A minibinder against a cysteine-rich secretory protein from Kingella negevensis

A tryptophan on a strand is the most distinctive residue of this site, its broad ring set among threonines and charged side chains. Farther along the surface, a helix presents a proline, an arginine and a histidine. The target is a cysteine-rich secretory protein family protein from Kingella negevensis, possibly a single domain of it, and the binder has 89 residues. Nothing here was made or tested, so all structures and binding effects are predictions.

Target sequence: MKSSIFSLIVISLLSACATTSNHTTEMLNSINAARAKARTCGDKHFQAAAPLRWNEKLANAAQKHAQEMADNRHFSHNSKDGKKSFDRIKAEGYQFWTTAENIAHGQSNVKEVMKSWLSSPRHCANLMNPNITEVGMAGAYNRNLNETPPVIYWVQDFGEPR

Starting binder: DDLDDDLDDDDDDDFDIVVVAGDDDLDDDDVEKLKKIVGDILDQLDDYDDDLSKKNKKKFRKFLDELNNAPKGGPRKFPIIGMDDDDDN

A model of the two together, with the target as the first chain:
Amino acid sequence: MKSSIFSLIVISLLSACATTSNHTTEMLNSINAARAKARTCGDKHFQAAAPLRWNEKLANAAQKHAQEMADNRHFSHNSKDGKKSFDRIKAEGYQFWTTAENIAHGQSNVKEVMKSWLSSPRHCANLMNPNITEVGMAGAYNRNLNETPPVIYWVQDFGEPR
Amino acid sequence: DDLDDDLDDDDDDDFDIVVVAGDDDLDDDDVEKLKKIVGDILDQLDDYDDDLSKKNKKKFRKFLDELNNAPKGGPRKFPIIGMDDDDDN
Repeated sequence: MKSSIFSLIVISLLSACATTSNHTTEMLNSINAARAKARTCGDKHFQAAAPLRWNEKLANAAQKHAQEMADNRHFSHNSKDGKKSFDRIKAEGYQFWTTAENIAHGQSNVKEVMKSWLSSPRHCANLMNPNITEVGMAGAYNRNLNETPPVIYWVQDFGEPR
Repeated sequence: DDLDDDLDDDDDDDFDIVVVAGDDDLDDDDVEKLKKIVGDILDQLDDYDDDLSKKNKKKFRKFLDELNNAPKGGPRKFPIIGMDDDDDN
């Protein structure tokens, strides 16, 4: 029974590496790649905008709302208890001049949800907004439903900190 | 608006933009920053003619009027203003 504990530790470390997925870099890079070019959202022209910074309070608000939407199959900017996006952002301690929120559901990955938002005039305008400097984004699914494929709910929260 | 879609995202939902004015001690420069933010929101809404966009334009025009009429030189408090959406079923 030598080495069995060591093998379990190695397996646990490999499992931790396999389960430690950080989509933050992919999300931020996709957002800032979109902002780096001038583009038209519907009929409105936007110049290239400055890159956003990731903010953990915005990301926490986004994660919580994405999970609530997924758990309840409820697609809305409003929480089921009636809280609005800015209430959730304030609850994380984020102080702001302005915020904005994009939501979506059903896209399988960051590339697909970003393509969908950029093709939608109002979501595209949020992404290109020159009056914001920070972002957090998340996707969530209901792990209790065994949906195949999982239905992912996406939230993207933007802010200009105060 | 057609609401028979399955699990597709409904990107006819508004963009949820919020302007904060609920704290004390907004000075003249803060009021000018809010005017710019609200002006940009109104410019975004001008391209849309649906009932929700008209409702939101009216709300933000009223808020811009309040900012324009704010007394100079004193701290002001303003409410938090956000977009209405189509979630009241």

At the start, the binder's L26 and its second helix (D30, K33, L34) gather around that tryptophan, the target's W97. Binder F15, Y48, D50 and S53 meet the target's R122, and D16, on the binder's first strand, lies against target H77. Each mutant is compared with the parent, the best design so far. Mutations are always in the binder.

D to Q at position 30 with K to G at position 36, versus the parent: equivalent in predicted binding. Both mutations are in the second helix. Q30 rests on the target's W97 as the aspartate does, so that contact seems not to need a charge. G36 gives up a hydrogen bond to target N131, and binder I37 leaves target T98, at no evident net cost. The parent stays.

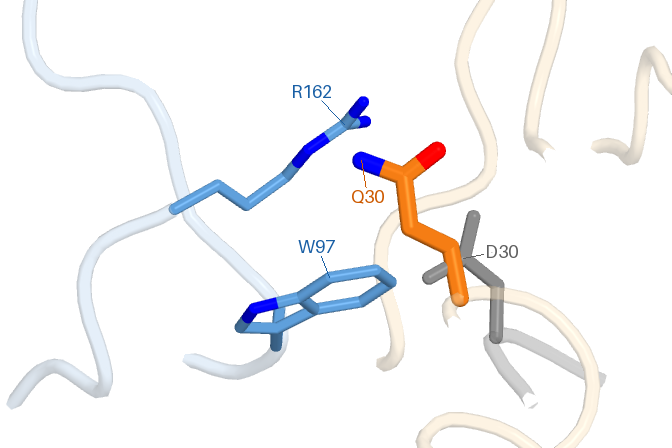
D to Q at position 30 near target W97 and R162, with the old side chain gray, the new one orange and target residues blue. In every panel, a dashed line is a polar contact in that particular model; the text follows the consensus of the predictions, so the two can differ.

The mutant with D to L at position 30 and D to E at position 47 is predicted to bind less strongly. L30 still touches the target's W97. E47, farther along the helix, stays against target K44 but loses the salt bridge, and binder D43 loses its backbone hydrogen bond to that lysine. The longer acid may fit poorly, though the leucine could also be responsible. Neither is kept.

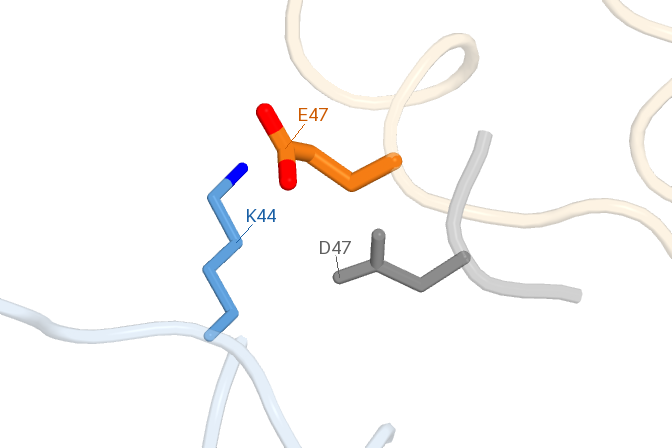
D to E at position 47, beside target K44.

With D to N at position 13 and F to N at position 15, the modelled complex is about as tight as the parent's. Loop position 13 only grazes the target either way. Position 15 trades ring packing against target R122 for a backbone hydrogen bond to target H77. Elsewhere, binder D88 gains a salt bridge to target K84 while binder D43 loses its backbone bond. These exchanges may cancel, and the parent stays.

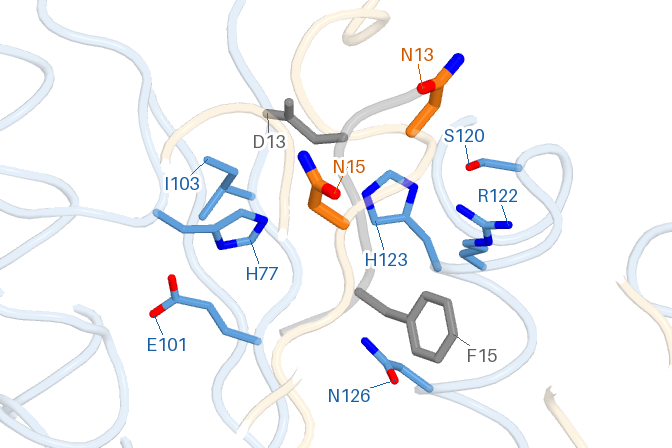
F to N at position 15 and D to N at position 13, with target H77, R122 and H123 among the neighbors.

D to N at position 9 with D to Q at position 16 doesn't move predicted binding. Loop position 9 remains peripheral. Q16 keeps the contact with target H77 and the hydrogen bond to target S85, while removing a negative charge near target E101. That relief brings no net gain, even with new contacts from binder L7 and D88, and binder D43 again loses its bond. The pair is dropped.

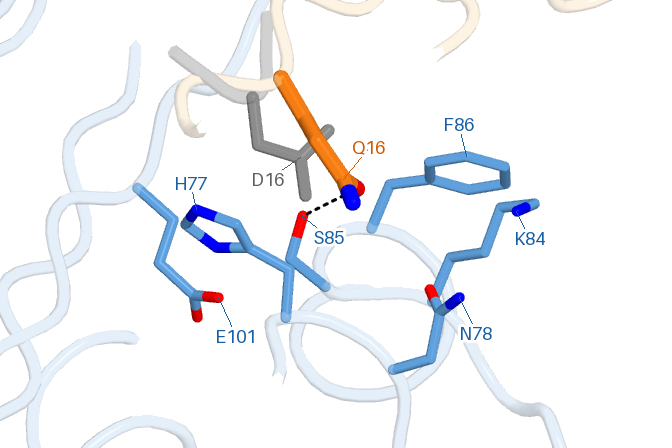
D to Q at position 16, near target H77, S85 and E101.

The V to G change at position 20 seems to help, by the prediction. The valine, in a loop just past the strand, only brushes the target. Glycine forms a backbone-to-backbone hydrogen bond with target W97, while binder A21 gains contact with target R162 and binder F15 with target A125. Losing the branched side chain probably lets the loop settle closer. This mutant becomes the parent.

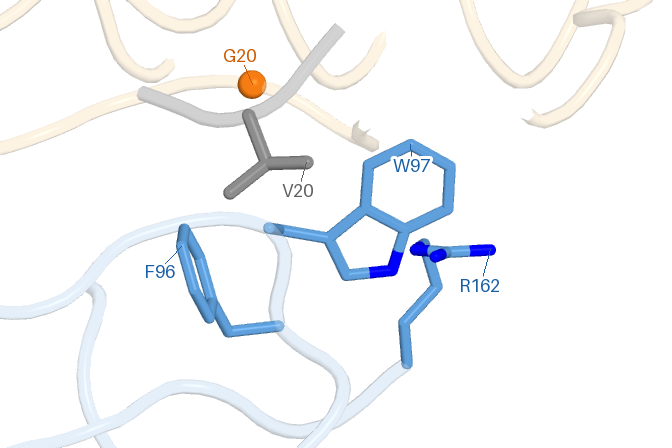
V to G at position 20, near target F96, W97 and R162.

D to Q at position 14, versus the parent: equivalent, as computed. Acid and amide alike only skim the target's H77 and R122, so this loop side chain appears to contribute little. The parent is unchanged.

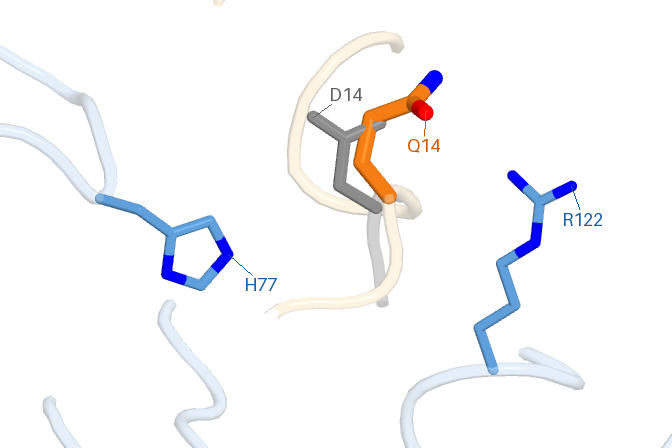
D to Q at position 14, near target H77 and R122.

The mutant with I to N at position 17 and Y to L at position 48 is expected to bind less strongly. On the strand, N17 adds a hydrogen bond to target N126 where isoleucine makes only glancing contact. In the loop, L48 still meets target R122. However, binder D12, F15 and D16 lose interactions with target H123, A125 and H77, respectively. One new polar bond may not repay the disturbance around it, and the lost ring could matter too. Both are discarded.

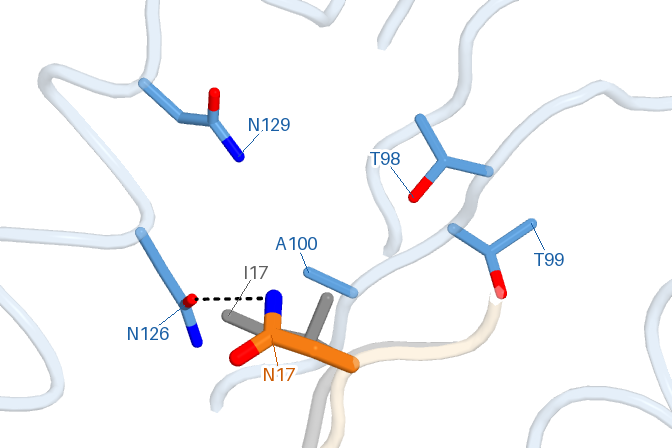
I to N at position 17, near target T98, T99, A100 and N126.

With D to K at position 16, the modelled complex is less tight than the parent's. Lysine might seem a natural partner for the target's E101, but no salt bridge forms. It still touches target H77, yet loses the hydrogen bonds to H77 and S85 and the backbone pairing with E101. Binder F15 gains a backbone bond to target N126, evidently too little. Since glutamine was tolerated, a side chain that accepts hydrogen bonds probably matters more than charge. D16 stays.

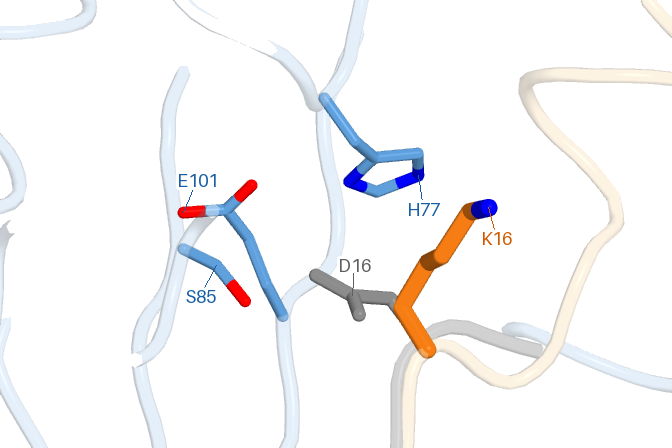
D to K at position 16, beside target H77, S85 and E101.

Q to A at position 44 with Y to F at position 48 improves predicted binding. A44, in the helix, gives up the glutamine's contact with target F46. F48 lies against the target's P121 as well as R122, whereas the parent's tyrosine engages only the arginine. A ring without the hydroxyl may sit better on the nonpolar proline, although the mutations are not separated. Both pass into the new parent.

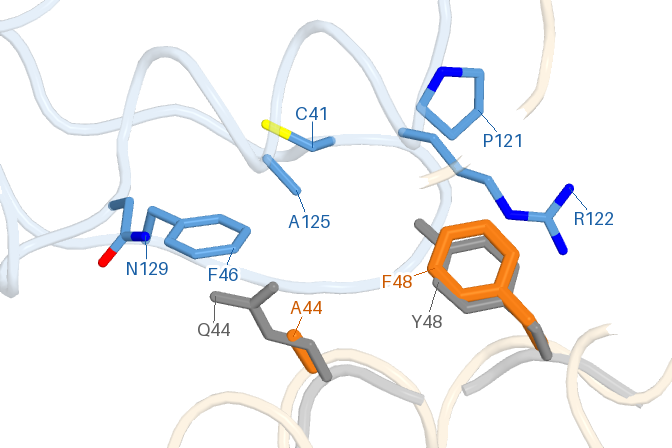
Y to F at position 48 and Q to A at position 44, near target F46, P121 and R122.

Changing D to Q at position 12 and I to V at position 37 seems to hurt in the model. D12, in a loop, nestles against target F75 and I103 and makes a backbone hydrogen bond to H123, while Q12 holds no lasting contact. The shorter V37 keeps target T98 but no longer reaches N131. Binder D16 and K33 also lose packing, and new backbone bonds from binder D14 and D43 apparently do not compensate. The parent stays.

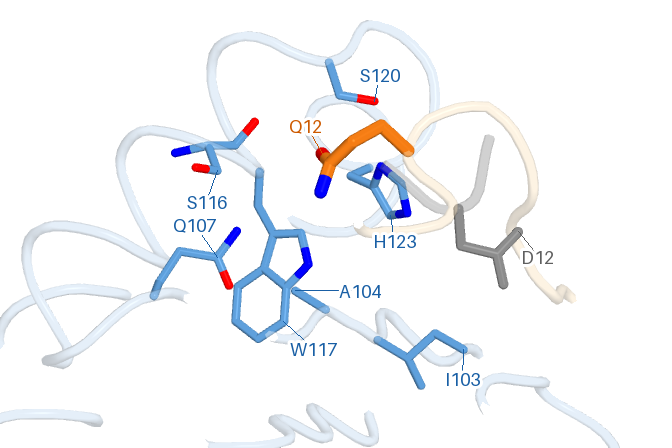
D to Q at position 12, near target I103, W117 and H123.

D to Q at position 24 with I to E at position 37, versus the parent: much weaker in the prediction. In the loop, Q24 reduces a salt bridge with target R162 to a hydrogen bond. E37 bonds to target T98 but replaces hydrophobic packing with a negative charge near target E160. Binder V18, K33 and K36 lose interactions too. Repulsion and the lost ion pair plausibly add up, and neither mutation is kept.

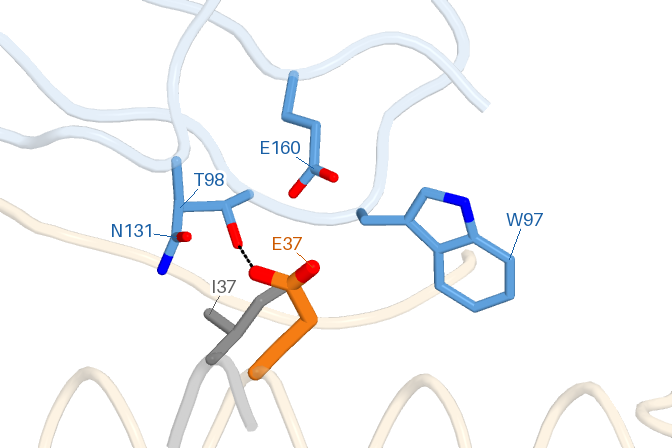
I to E at position 37, among target W97, T98, N131 and E160.

The mutant with D to S at position 16 and D to G at position 30 probably binds less strongly, according to the model. S16 keeps the backbone pairing with target E101 but loses H77 and S85, perhaps because it is too short. G30 has no side chain to lay against target W97. The binder shifts, bringing its I37 onto that tryptophan and its A21 off it. The parent stays.

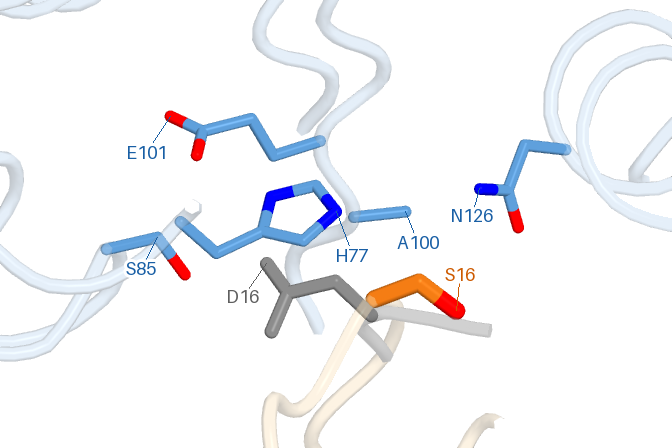
D to S at position 16, near target H77, S85 and E101.

With G to Y at position 20, the predicted complex is less tight than the parent's. Tyrosine preserves the backbone bond to target W97, lies against target F96 and K90, and hydrogen bonds to the lysine. But binder A21 loses its packing with target W97 and R162, and binder D24 its packing with R162. As with valine, bulk here seems to keep the neighboring loop from seating. Glycine stays.

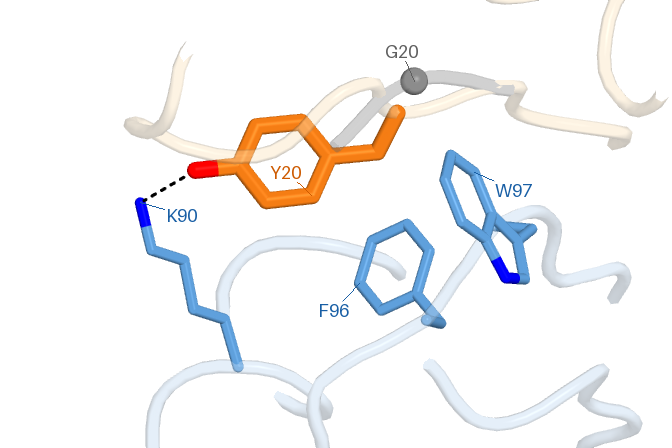
G to Y at position 20, beside target K90, F96 and W97.

F to D at position 15 with I to V at position 37 greatly impairs predicted binding. The parent's F15 spans target R122, A125 and N126, whereas D15 finds no stable partner. V37 loses target T98 and N131, the binder shifts, and its D16, L26 and K33 lose packing. Asparagine at 15 was tolerated in an earlier parent, so the lost ring alone may not explain this. The added charge and the smaller residue at 37 may both contribute. Neither is kept.

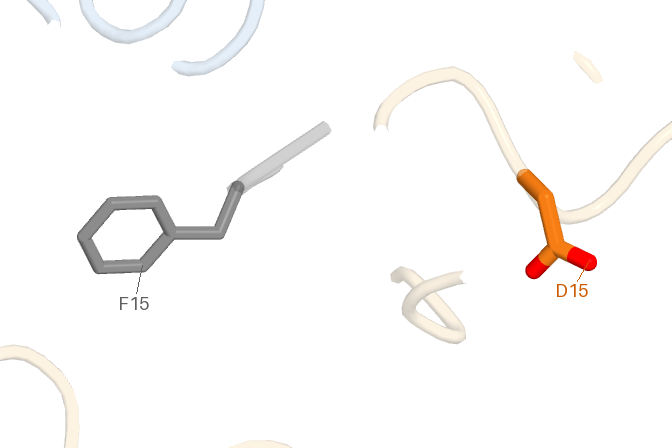
F to D at position 15, with the old binder laid onto the new pose and no target residue close enough to draw.

Changing D to E at position 13 and F to L at position 48 appears to hurt computed binding. E13 preserves a salt bridge with target R122. L48 keeps that arginine but loses target P121, and binder D16 loses packing against target E101. Both mutants carrying L48 fare worse, which suggests a preference for a flat ring, though neither isolates it. The parent stays.

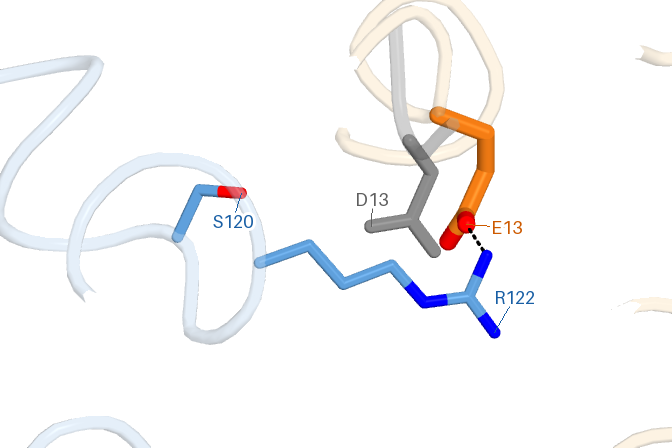
D to E at position 13, near target S120 and R122.

D to E at position 30, versus the parent: equivalent in the model. Glutamate leans on the target's W97 just as aspartate and glutamine do, so the exact length of this polar side chain seems unimportant. D30 stays.

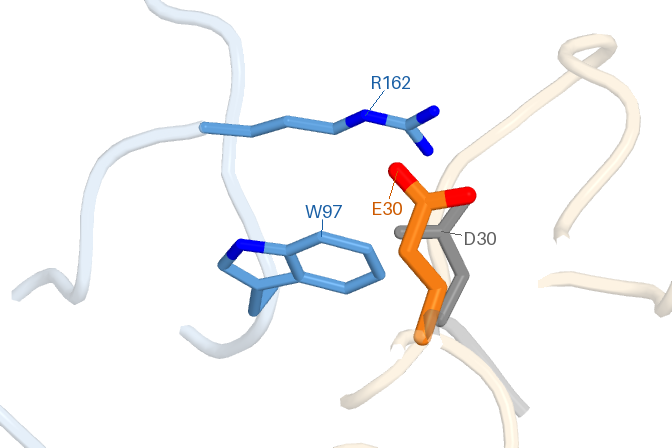
D to E at position 30, near target W97 and R162.

The mutant with D to Q at position 14 and A to I at position 44 is predicted to bind more strongly. Q14 still only skims target H77 and R122. I44 reaches the target's F46, which alanine cannot, and binder I37 gains contact with target W97. Because Q14 alone was neutral in an earlier parent, hydrophobic packing by the isoleucine is the likelier cause. Both are carried forward.

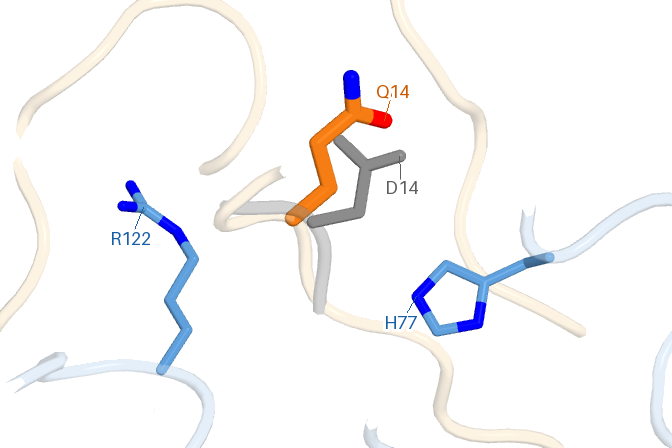
D to Q at position 14, beside target H77 and R122.

That mutant is the best overall, with a confidently modelled interface and far better predicted binding than the start, from which it differs by Q14, G20, I44 and F48.

Final binder: DDLDDDLDDDDDDQFDIVVGAGDDDLDDDDVEKLKKIVGDILDILDDFDDDLSKKNKKKFRKFLDELNNAPKGGPRKFPIIGMDDDDDN

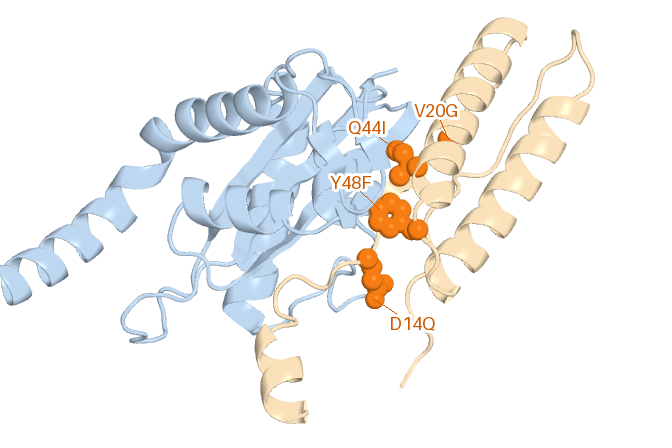
The final complex, with the target pale blue, the binder pale orange and side chains that differ from the start as orange spheres.

The predictions favor a binder that surrounds the target's W97, using A21, L26, K33, L34 and I37, with an acid or amide at 30. Binder positions 16 and 18 pair backbones with the target's strand, and 16 suits aspartate or glutamine, which can reach target H77 and S85. Glycine is favored at 20. Nonpolar side chains appear to suit the other patches: isoleucine at 44 against target F46, and phenylalanine at 48 against target P121 and R122, with F15 meeting R122 and A125. Binder D24, K33 and D50 supply opposite charges to target R162, E160 and R122, respectively.

The predictions disfavor bulk at binder position 20 and lysine at 16. Less certainly, since these come from paired mutations, they disfavor serine at 16, valine or an acid at 37, an acid at 15 and leucine at 48. A new contact appears to be worth little when it unseats its neighbors.